Designing a minibinder against a putative quinol monooxygenase from Asaia

How can a small protein grip a surface that is greasy in the middle and charged around the edges? This site, made of helix and neighbouring strand, mixes leucines and aromatic rings with acids, lysines and backbone groups. A binder must cover the nonpolar parts without leaving the polar ones short of partners. All structures and outcomes here come from computational prediction, and real binding may differ.

The target sequence, possibly one domain of the protein: MRKRSDSGPSPKRRIFLSAKSCVSAIVTVADDHHSACCTLLRDIAVLARQDAGCLRFVVYEDRENRGRFAINEEWEDEVSLQHHLETDHVLKVFDEIGKLGGKIENMWCAIVE

The starting binder, 69 residues long: SIQEEILERILEKLANNPDPDEPSRGSLGKALMALNIAESLVKANPDSERYKRLAEEVAEIVKEVKAKQ

This is the structural model for those sequences.
């Protein structure tokens, strides 16, 4: 059985293959749609965490602007993020937020360490 | 870039055929994801006239898809 946590070779020379892909998104809906949007985002968080390569998927609602949400995601690599974004459940969330008249803005991020 | 690859694939799906199960719904989600990515590309490349025109084209697609609802 191969050990996962051994002190094997450092992947420093393979940074293009091992770099995490991060996304920070802002979703905004009208105040009277905040409850529906919260449900949509809670549901996508459950599904996203099961998608291959998902390391983190967290949803926050802005305490001072109801209906404004932040979503912070970490993915193992760019391929994992790409596959996630092309799943039916992500496309459905975009569709449902669009029907609420909502807006989705993405930042493609690197971790500041 | 991953953004360009995703955008190309989404636009291809929009151009070819709607989802046979939910054609109008899938179109709005795809169009909005395409716009989201195109706007990110413009933001990251403010001097690119190509991305600017692409974002404008996708925005028109979004308007057309919304008008069909």
């Amino acid at each position: 059985m191969r050990k996962r946590s051994d002190s094997g070779p450092s992947p420093k020379r393979r940074i293009f293959l091992s770099a995490k892909s991060c996304v920070s998104a802002i979703v905004t809906v009208a105040d009277d749609h905040h409850s529906a949007c919260c449900t949509l985002l809670r549901d996508i968080a459950v599904l996203a965490r099961q998608d291959a390569g998902c390391l983190r998927f967290v949803v926050y609602e802005d305490r001072e602007n109801r209906g404004r949400f932040a979503i912070n995601e970490e993915w193992e690599d760019e391929v994992s993020l790409q596959h996630h974004l092309e799943t039916d459940h992500v496309l459905k969330v975009f569709d449902e937020i669009g029907k609420l008249g909502g807006k989705i803005e993405n930042m493609w991020c690197a971790i500041v360490e | 870039s991953i953004q360009e690859e995703i955008l190309e694939r989404i636009l291809e799906k929009l151009a070819n055929n709607p989802d046979p199960d939910e054609p109008s719904r899938g179109s709005l989600g795809k169009a909005l994801m395409a716009l989201n990515i195109a706007e990110s590309l413009v933001k990251a490349n403010p001097d690119s006239e190509r991305y600017k025109r692409l974002a404008e084209e996708v925005a028109e697609i979004v308007k057309e898809v919304k008008a069909k609802q």

The binder's first helix lies by target E78 to E86 and W108. Its second runs past target L85 to K99 and reaches the strand at target I104 and N106. Target residues are marked as such; all others belong to the binder. Each trial mutates the best design so far, called the parent, and is compared with it.

Trial 1. Problem: L32, in the second helix, only grazes target F94 and G98. What does L32N do? Solution: The design ranks far worse. N32 touches target F94 and hydrogen-bonds to its backbone, and K43 gains a salt bridge to target E105, while I2 loses target L81. The new polar contacts probably cannot repay the loss of leucine, which suits both a helix and a nonpolar neighbourhood.

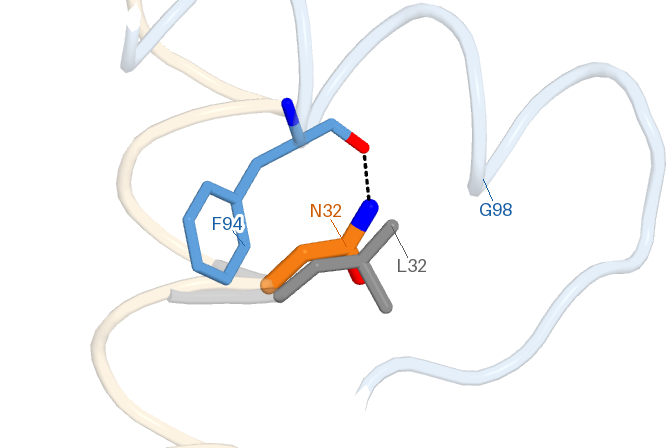
L32N beside target F94 and G98, with the old side chain gray, the new one orange and target residues blue. Throughout, dashed lines are the polar contacts of just the one model drawn; the discussion ignores those that don't recur across predictions.

Trial 2. Problem: In the second helix, M33 rests against target L85, L91 and F94, and S40 hydrogen-bonds to the backbone of target N106. How do M33L and S40K fare together? Solution: Far worse than the parent. K40 adds contacts with target N106 and W108, but L33 keeps only target F94, and N36 loses its bond to the backbone of target I104. Leucine may lack methionine's reach, though either mutation could be responsible.

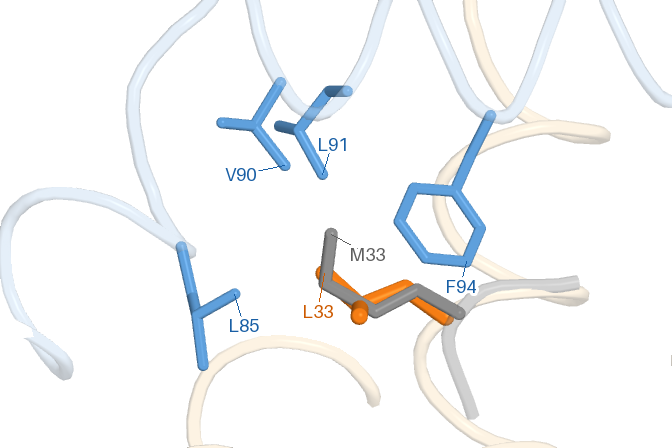
M33L with target L85, V90, L91 and F94.

Trial 3. Problem: I2, in the first helix, nestles among target E78, L81, Q82 and W108. What follows from I2Q? Solution: This variant ranks worse. Q2 touches target E78 and hydrogen-bonds to its backbone but gives up the other neighbours. A single hydrogen bond seems a poor trade for broad nonpolar contact.

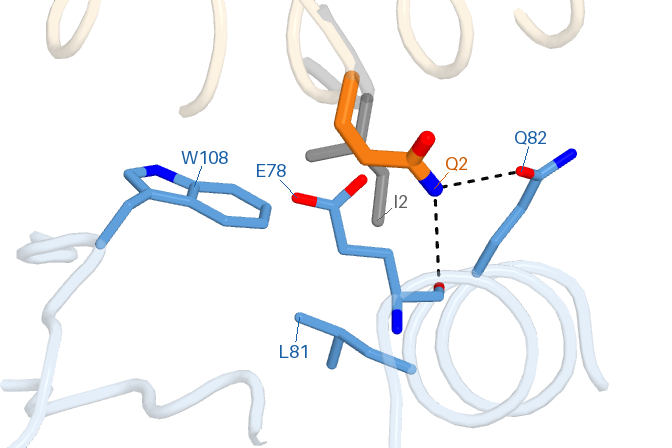
I2Q with target E78, L81, Q82 and W108.

Trial 4. Problem: K30, in the second helix, leans on target L91, and L32 skims target F94 and G98. What happens with K30L and L32E? Solution: The pair ranks far worse, and the binder cannot be placed reliably. A charge beside the ring of target F94 is a plausible cause, but K30L is not tested separately.

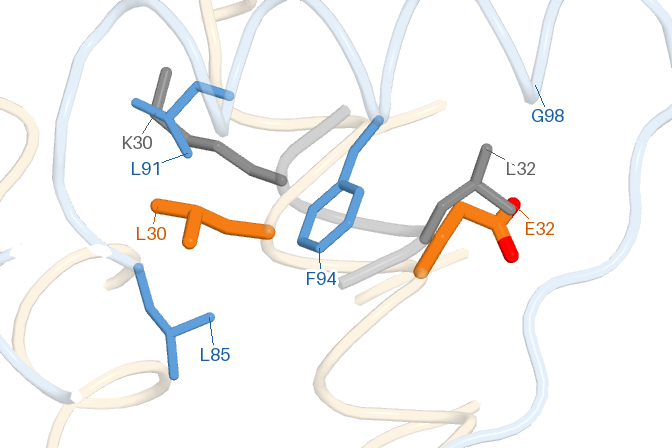
K30L and L32E with target L85, L91, F94 and G98.

Trial 5. Problem: G29, in the second helix, hydrogen-bonds through its backbone to target D95, while S40 bonds to the backbone of target N106. Where do G29N and S40L leave the design? Solution: It ranks far worse, with no trustworthy arrangement of the complex. Glycine may allow a close approach that a side chain blocks, and leucine lacks serine's hydroxyl. Either could matter.

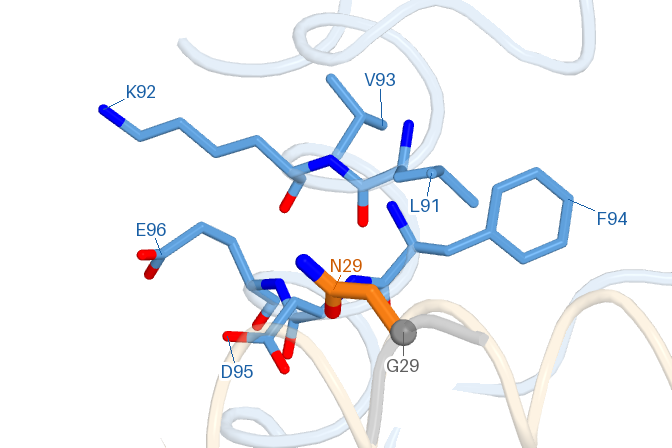
G29N, laid onto the earlier design's pose, with target L91 through E96.

Trial 6. Problem: E5, in the first helix, brushes target Q82, and loop residue S24 has no lasting target contact. What comes of E5I with S24D? Solution: The ranking is about the same, so the parent stays. I5 still only brushes target Q82, and D24 finds no steady partner. Both positions appear peripheral.

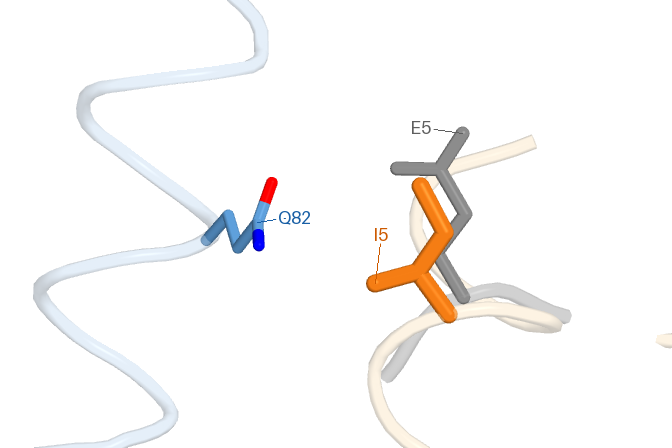
E5I beside target Q82.

Trial 7. Problem: I6, in the first helix, sits against target Q82 and L85, and L32 lightly meets target F94 and G98. How does I6T with L32F compare? Solution: It ranks worse. F32 spreads across target F94, I97, G98, K103 and I104, whereas T6 loses target L85 and only skims target Q82 and E86. Lost nonpolar cover, added bulk or both could be the reason.

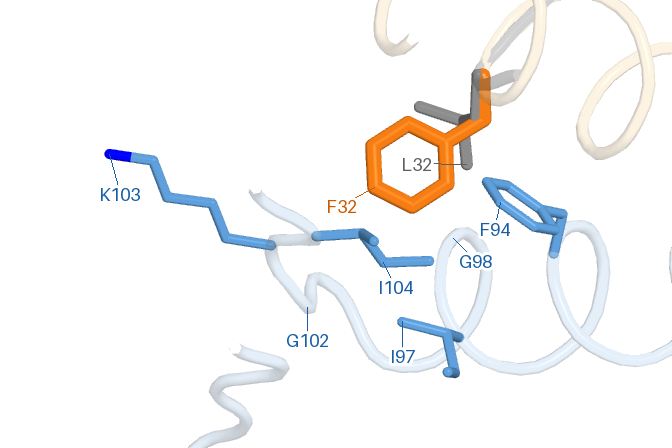
L32F with target F94, I97, G98, G102, K103 and I104.

Trial 8. Problem: K30 lies against target L91. What is the effect of K30R? Solution: The two designs rank about level, and the parent is kept. R30 still meets target L91; M33 picks up target V90, and I2 loses target L81. Either long, basic side chain can apparently lay its carbon stem on the leucine.

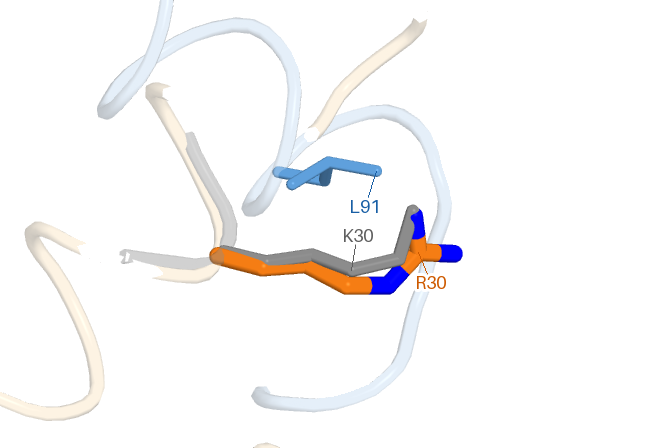
K30R beside target L91.

Trial 9. Problem: K30 touches target L91, and M33 covers target L85, L91 and F94. What do K30P and M33R bring? Solution: A far worse ranking, and no dependable placement of the binder. Proline can disrupt a helix, and arginine brings charge to a greasy patch, so both are suspects.

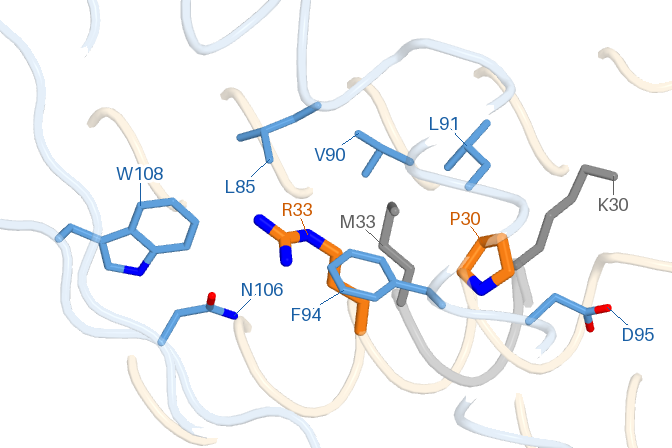
M33R and K30P with target residues including L85, L91 and F94.

Trial 10. Problem: R9, in the first helix, forms a salt bridge with target E86. How does R9K rank? Solution: Much like the parent, which remains in place. K9 keeps the bridge, while M33 trades target L91 for target V90. Positive charge seems to matter more here than which group carries it.

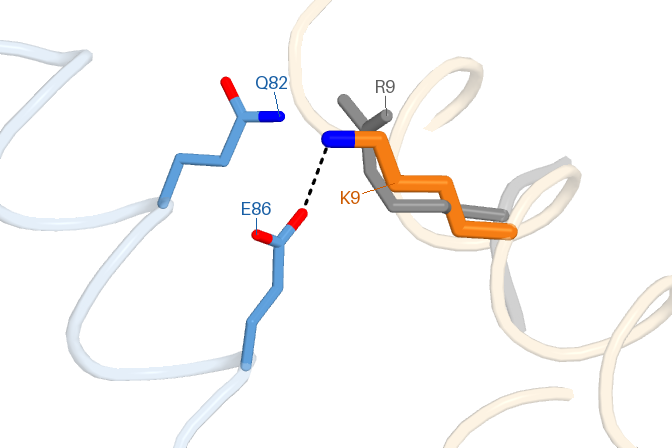
R9K with target Q82 and E86.

Trial 11. Problem: The backbone of G29 bonds to target D95, and L32 just reaches target F94 and G98. What results from G29Y and L32H? Solution: The variant ranks far worse, and its position on the target is uncertain. Crowding at 29 would fit trial 5, but histidine at 32 could also be costly.

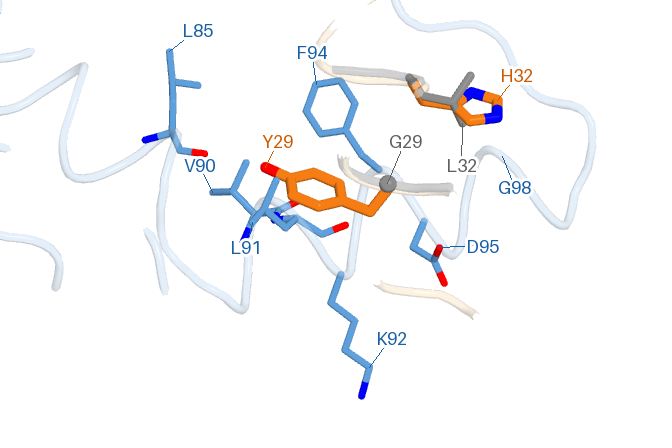
G29Y and L32H, laid onto the earlier design's pose, with target residues including F94, D95 and G98.

Trial 12. Problem: L32 makes only glancing contact with target F94 and G98. What does L32F do alone? Solution: It ranks worse, although F32 lies against target F94, I97, G98 and I104. The contacts do not explain this; perhaps the ring fits less comfortably than leucine. L32F could therefore account for trial 7, leaving the effect of I6T unresolved.

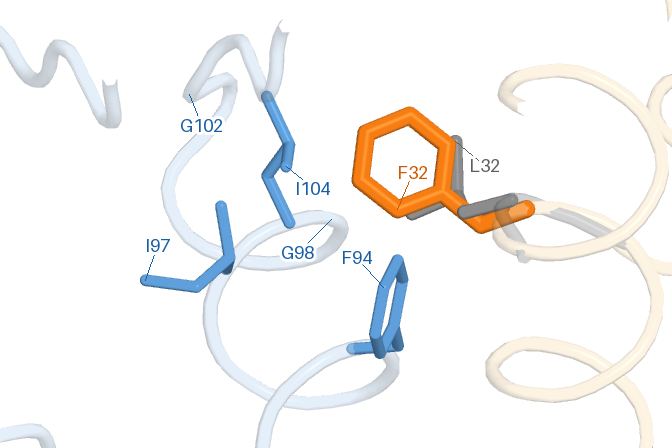
L32F with target F94, I97, G98, G102 and I104.

Trial 13. Problem: I2 contacts target E78, L81, Q82 and W108. How does the design respond to I2R? Solution: It ranks far worse. R2 touches target E78 without forming a salt bridge and hydrogen-bonds to target Q82. Target L81 and W108 slip out of its reach, and I6 loses target L85. As with glutamine, a polar tip seems unable to replace compact nonpolar bulk.

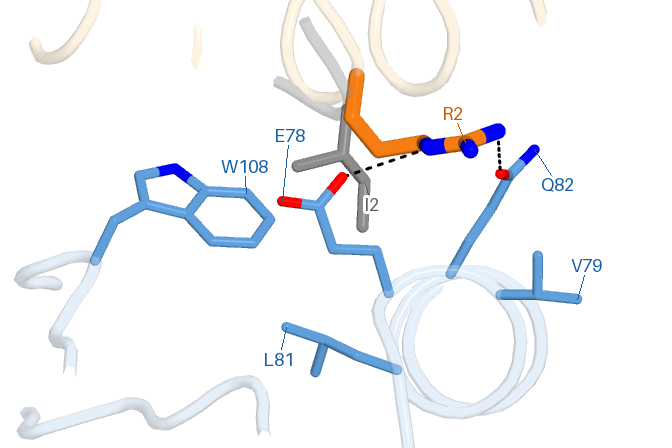
I2R with target E78, V79, L81, Q82 and W108.

Trial 14. Problem: E5 grazes target Q82, and S27, at the start of the second helix, has no steady target partner. What do E5G and S27D do together? Solution: They rank better, and both carry forward into a new parent. G5 has no stable target contact, D27 skims target D95, and the backbone of L28 gains a hydrogen bond to that same aspartate. Aspartate often stabilizes the start of a helix and may help position this backbone, but neither mutation can be credited alone.

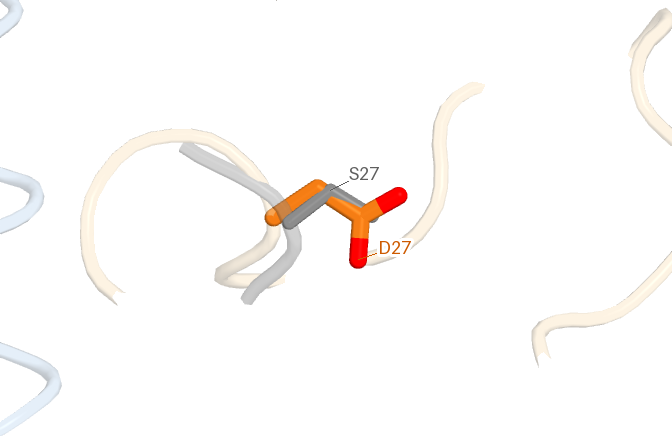
S27D, with no target residue close enough to be drawn.

Trial 15. Problem: L28, in the second helix, rests on target G98 and K99 and bonds through its backbone to target D95. What does L28N change? Solution: The design ranks far worse. N28 retains only a faint contact with target D95, losing the hydrogen bond and both other neighbours. Leucine probably seats this end of the helix by covering the target's glycine and lysine stem.

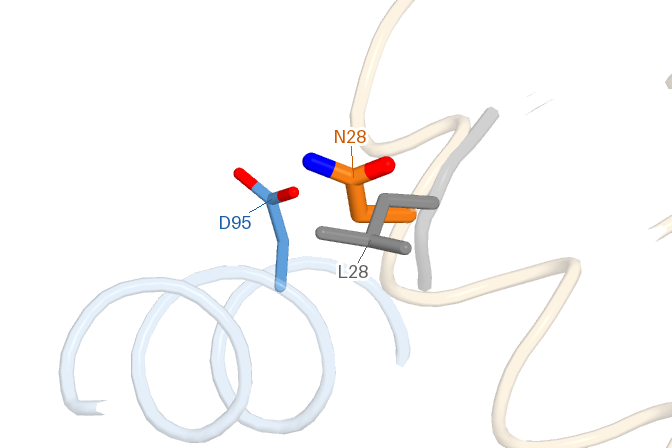
L28N beside target D95, with the old binder laid onto the new pose.

Trial 16. Problem: Q3, in the first helix, lies against target W108. What is the outcome of Q3F? Solution: It ranks better and becomes the parent. F3 keeps the contact with target W108, and S40 gains a hydrogen bond to that tryptophan. An aromatic ring likely complements the broad indole more fully than an amide does.

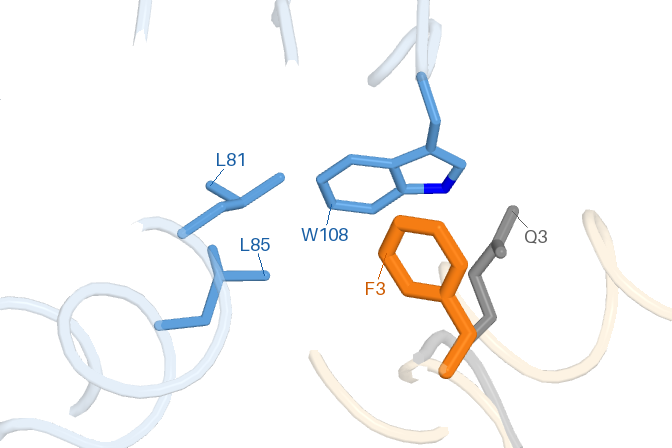
Q3F with target L81, L85 and W108.

Trial 17. Problem: G26, in the loop before the second helix, is only just in contact with target D95. How does G26N fare? Solution: Better than the parent, so it is carried forward. N26 settles against target L91, K92 and D95, and K30 regains contact with target L91, although I6 loses target L85. Asparagine plausibly fills empty space while staying polar enough for its charged neighbours.

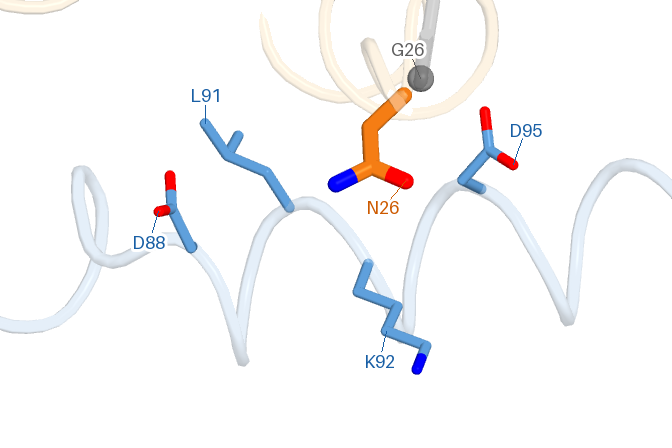
G26N with target D88, L91, K92 and D95.

Trial 18. Problem: L32 still brushes target F94 and G98. What happens with L32P? Solution: The variant ranks far worse. P32 touches target F94, and F3 and I6 gain contact with target L85, but N26 loses target L91 and K92. Proline lacks the backbone NH a helix needs and may distort this stretch. As with the other replacements at 32, closer contact does not make up for losing leucine.

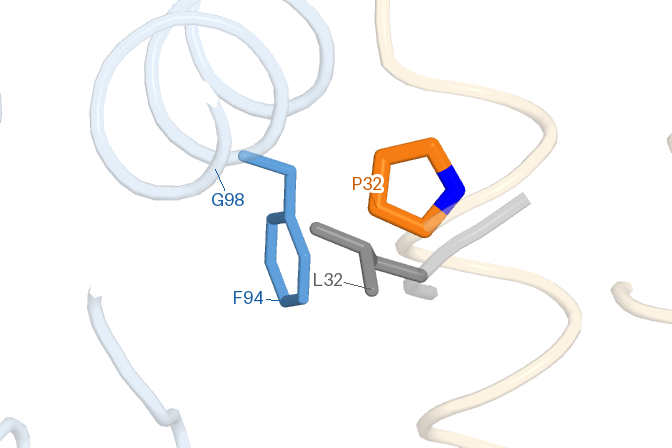
L32P with target F94 and G98.

The best design is that of trial 17, carrying Q3F, E5G, G26N and S27D. It ranks far better than the start, and its interface is predicted with confidence.

Its sequence: SIFEGILERILEKLANNPDPDEPSRNDLGKALMALNIAESLVKANPDSERYKRLAEEVAEIVKEVKAKQ

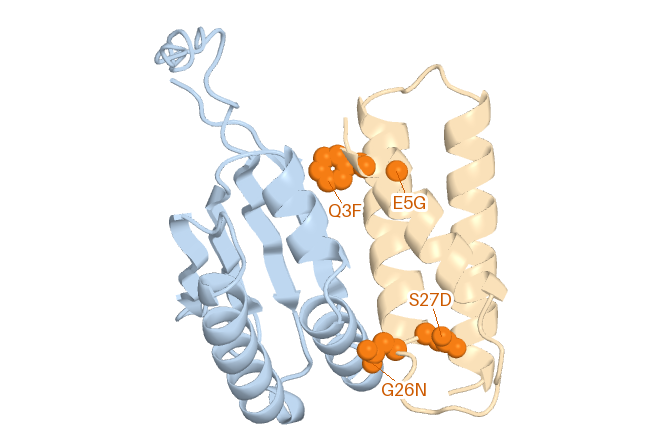
The final complex, with the target pale blue, the binder pale orange and side chains that differ from the start as orange spheres.

What, then, does this target want? On the first helix, the predictions favor compact, nonpolar isoleucine at 2, an aromatic ring at 3 against target W108, and arginine or lysine at 9 for target E86. I6 adds contact with target Q82 and E86, while position 5 seems tolerant.

Around the start of the second helix, they favor asparagine at 26, leucine at 28, and backbone hydrogen bonds from 28 and 29 to target D95. D27 is supported only together with G5. Lysine or arginine serves at 30, and leucine outranks every alternative tried at 32 despite its light contact. G29, M33 over target L85, L91 and F94, and S40 by target W108 look worth keeping, though they were changed only in pairs. N36, never mutated, hydrogen-bonds to target I104 and N106.

The predictions argue against polar replacements at 2, 28 and 32, proline within the second helix, and probably any side chain at 29. They also warn against choosing a residue merely because it adds a hydrogen bond or touches more of the target.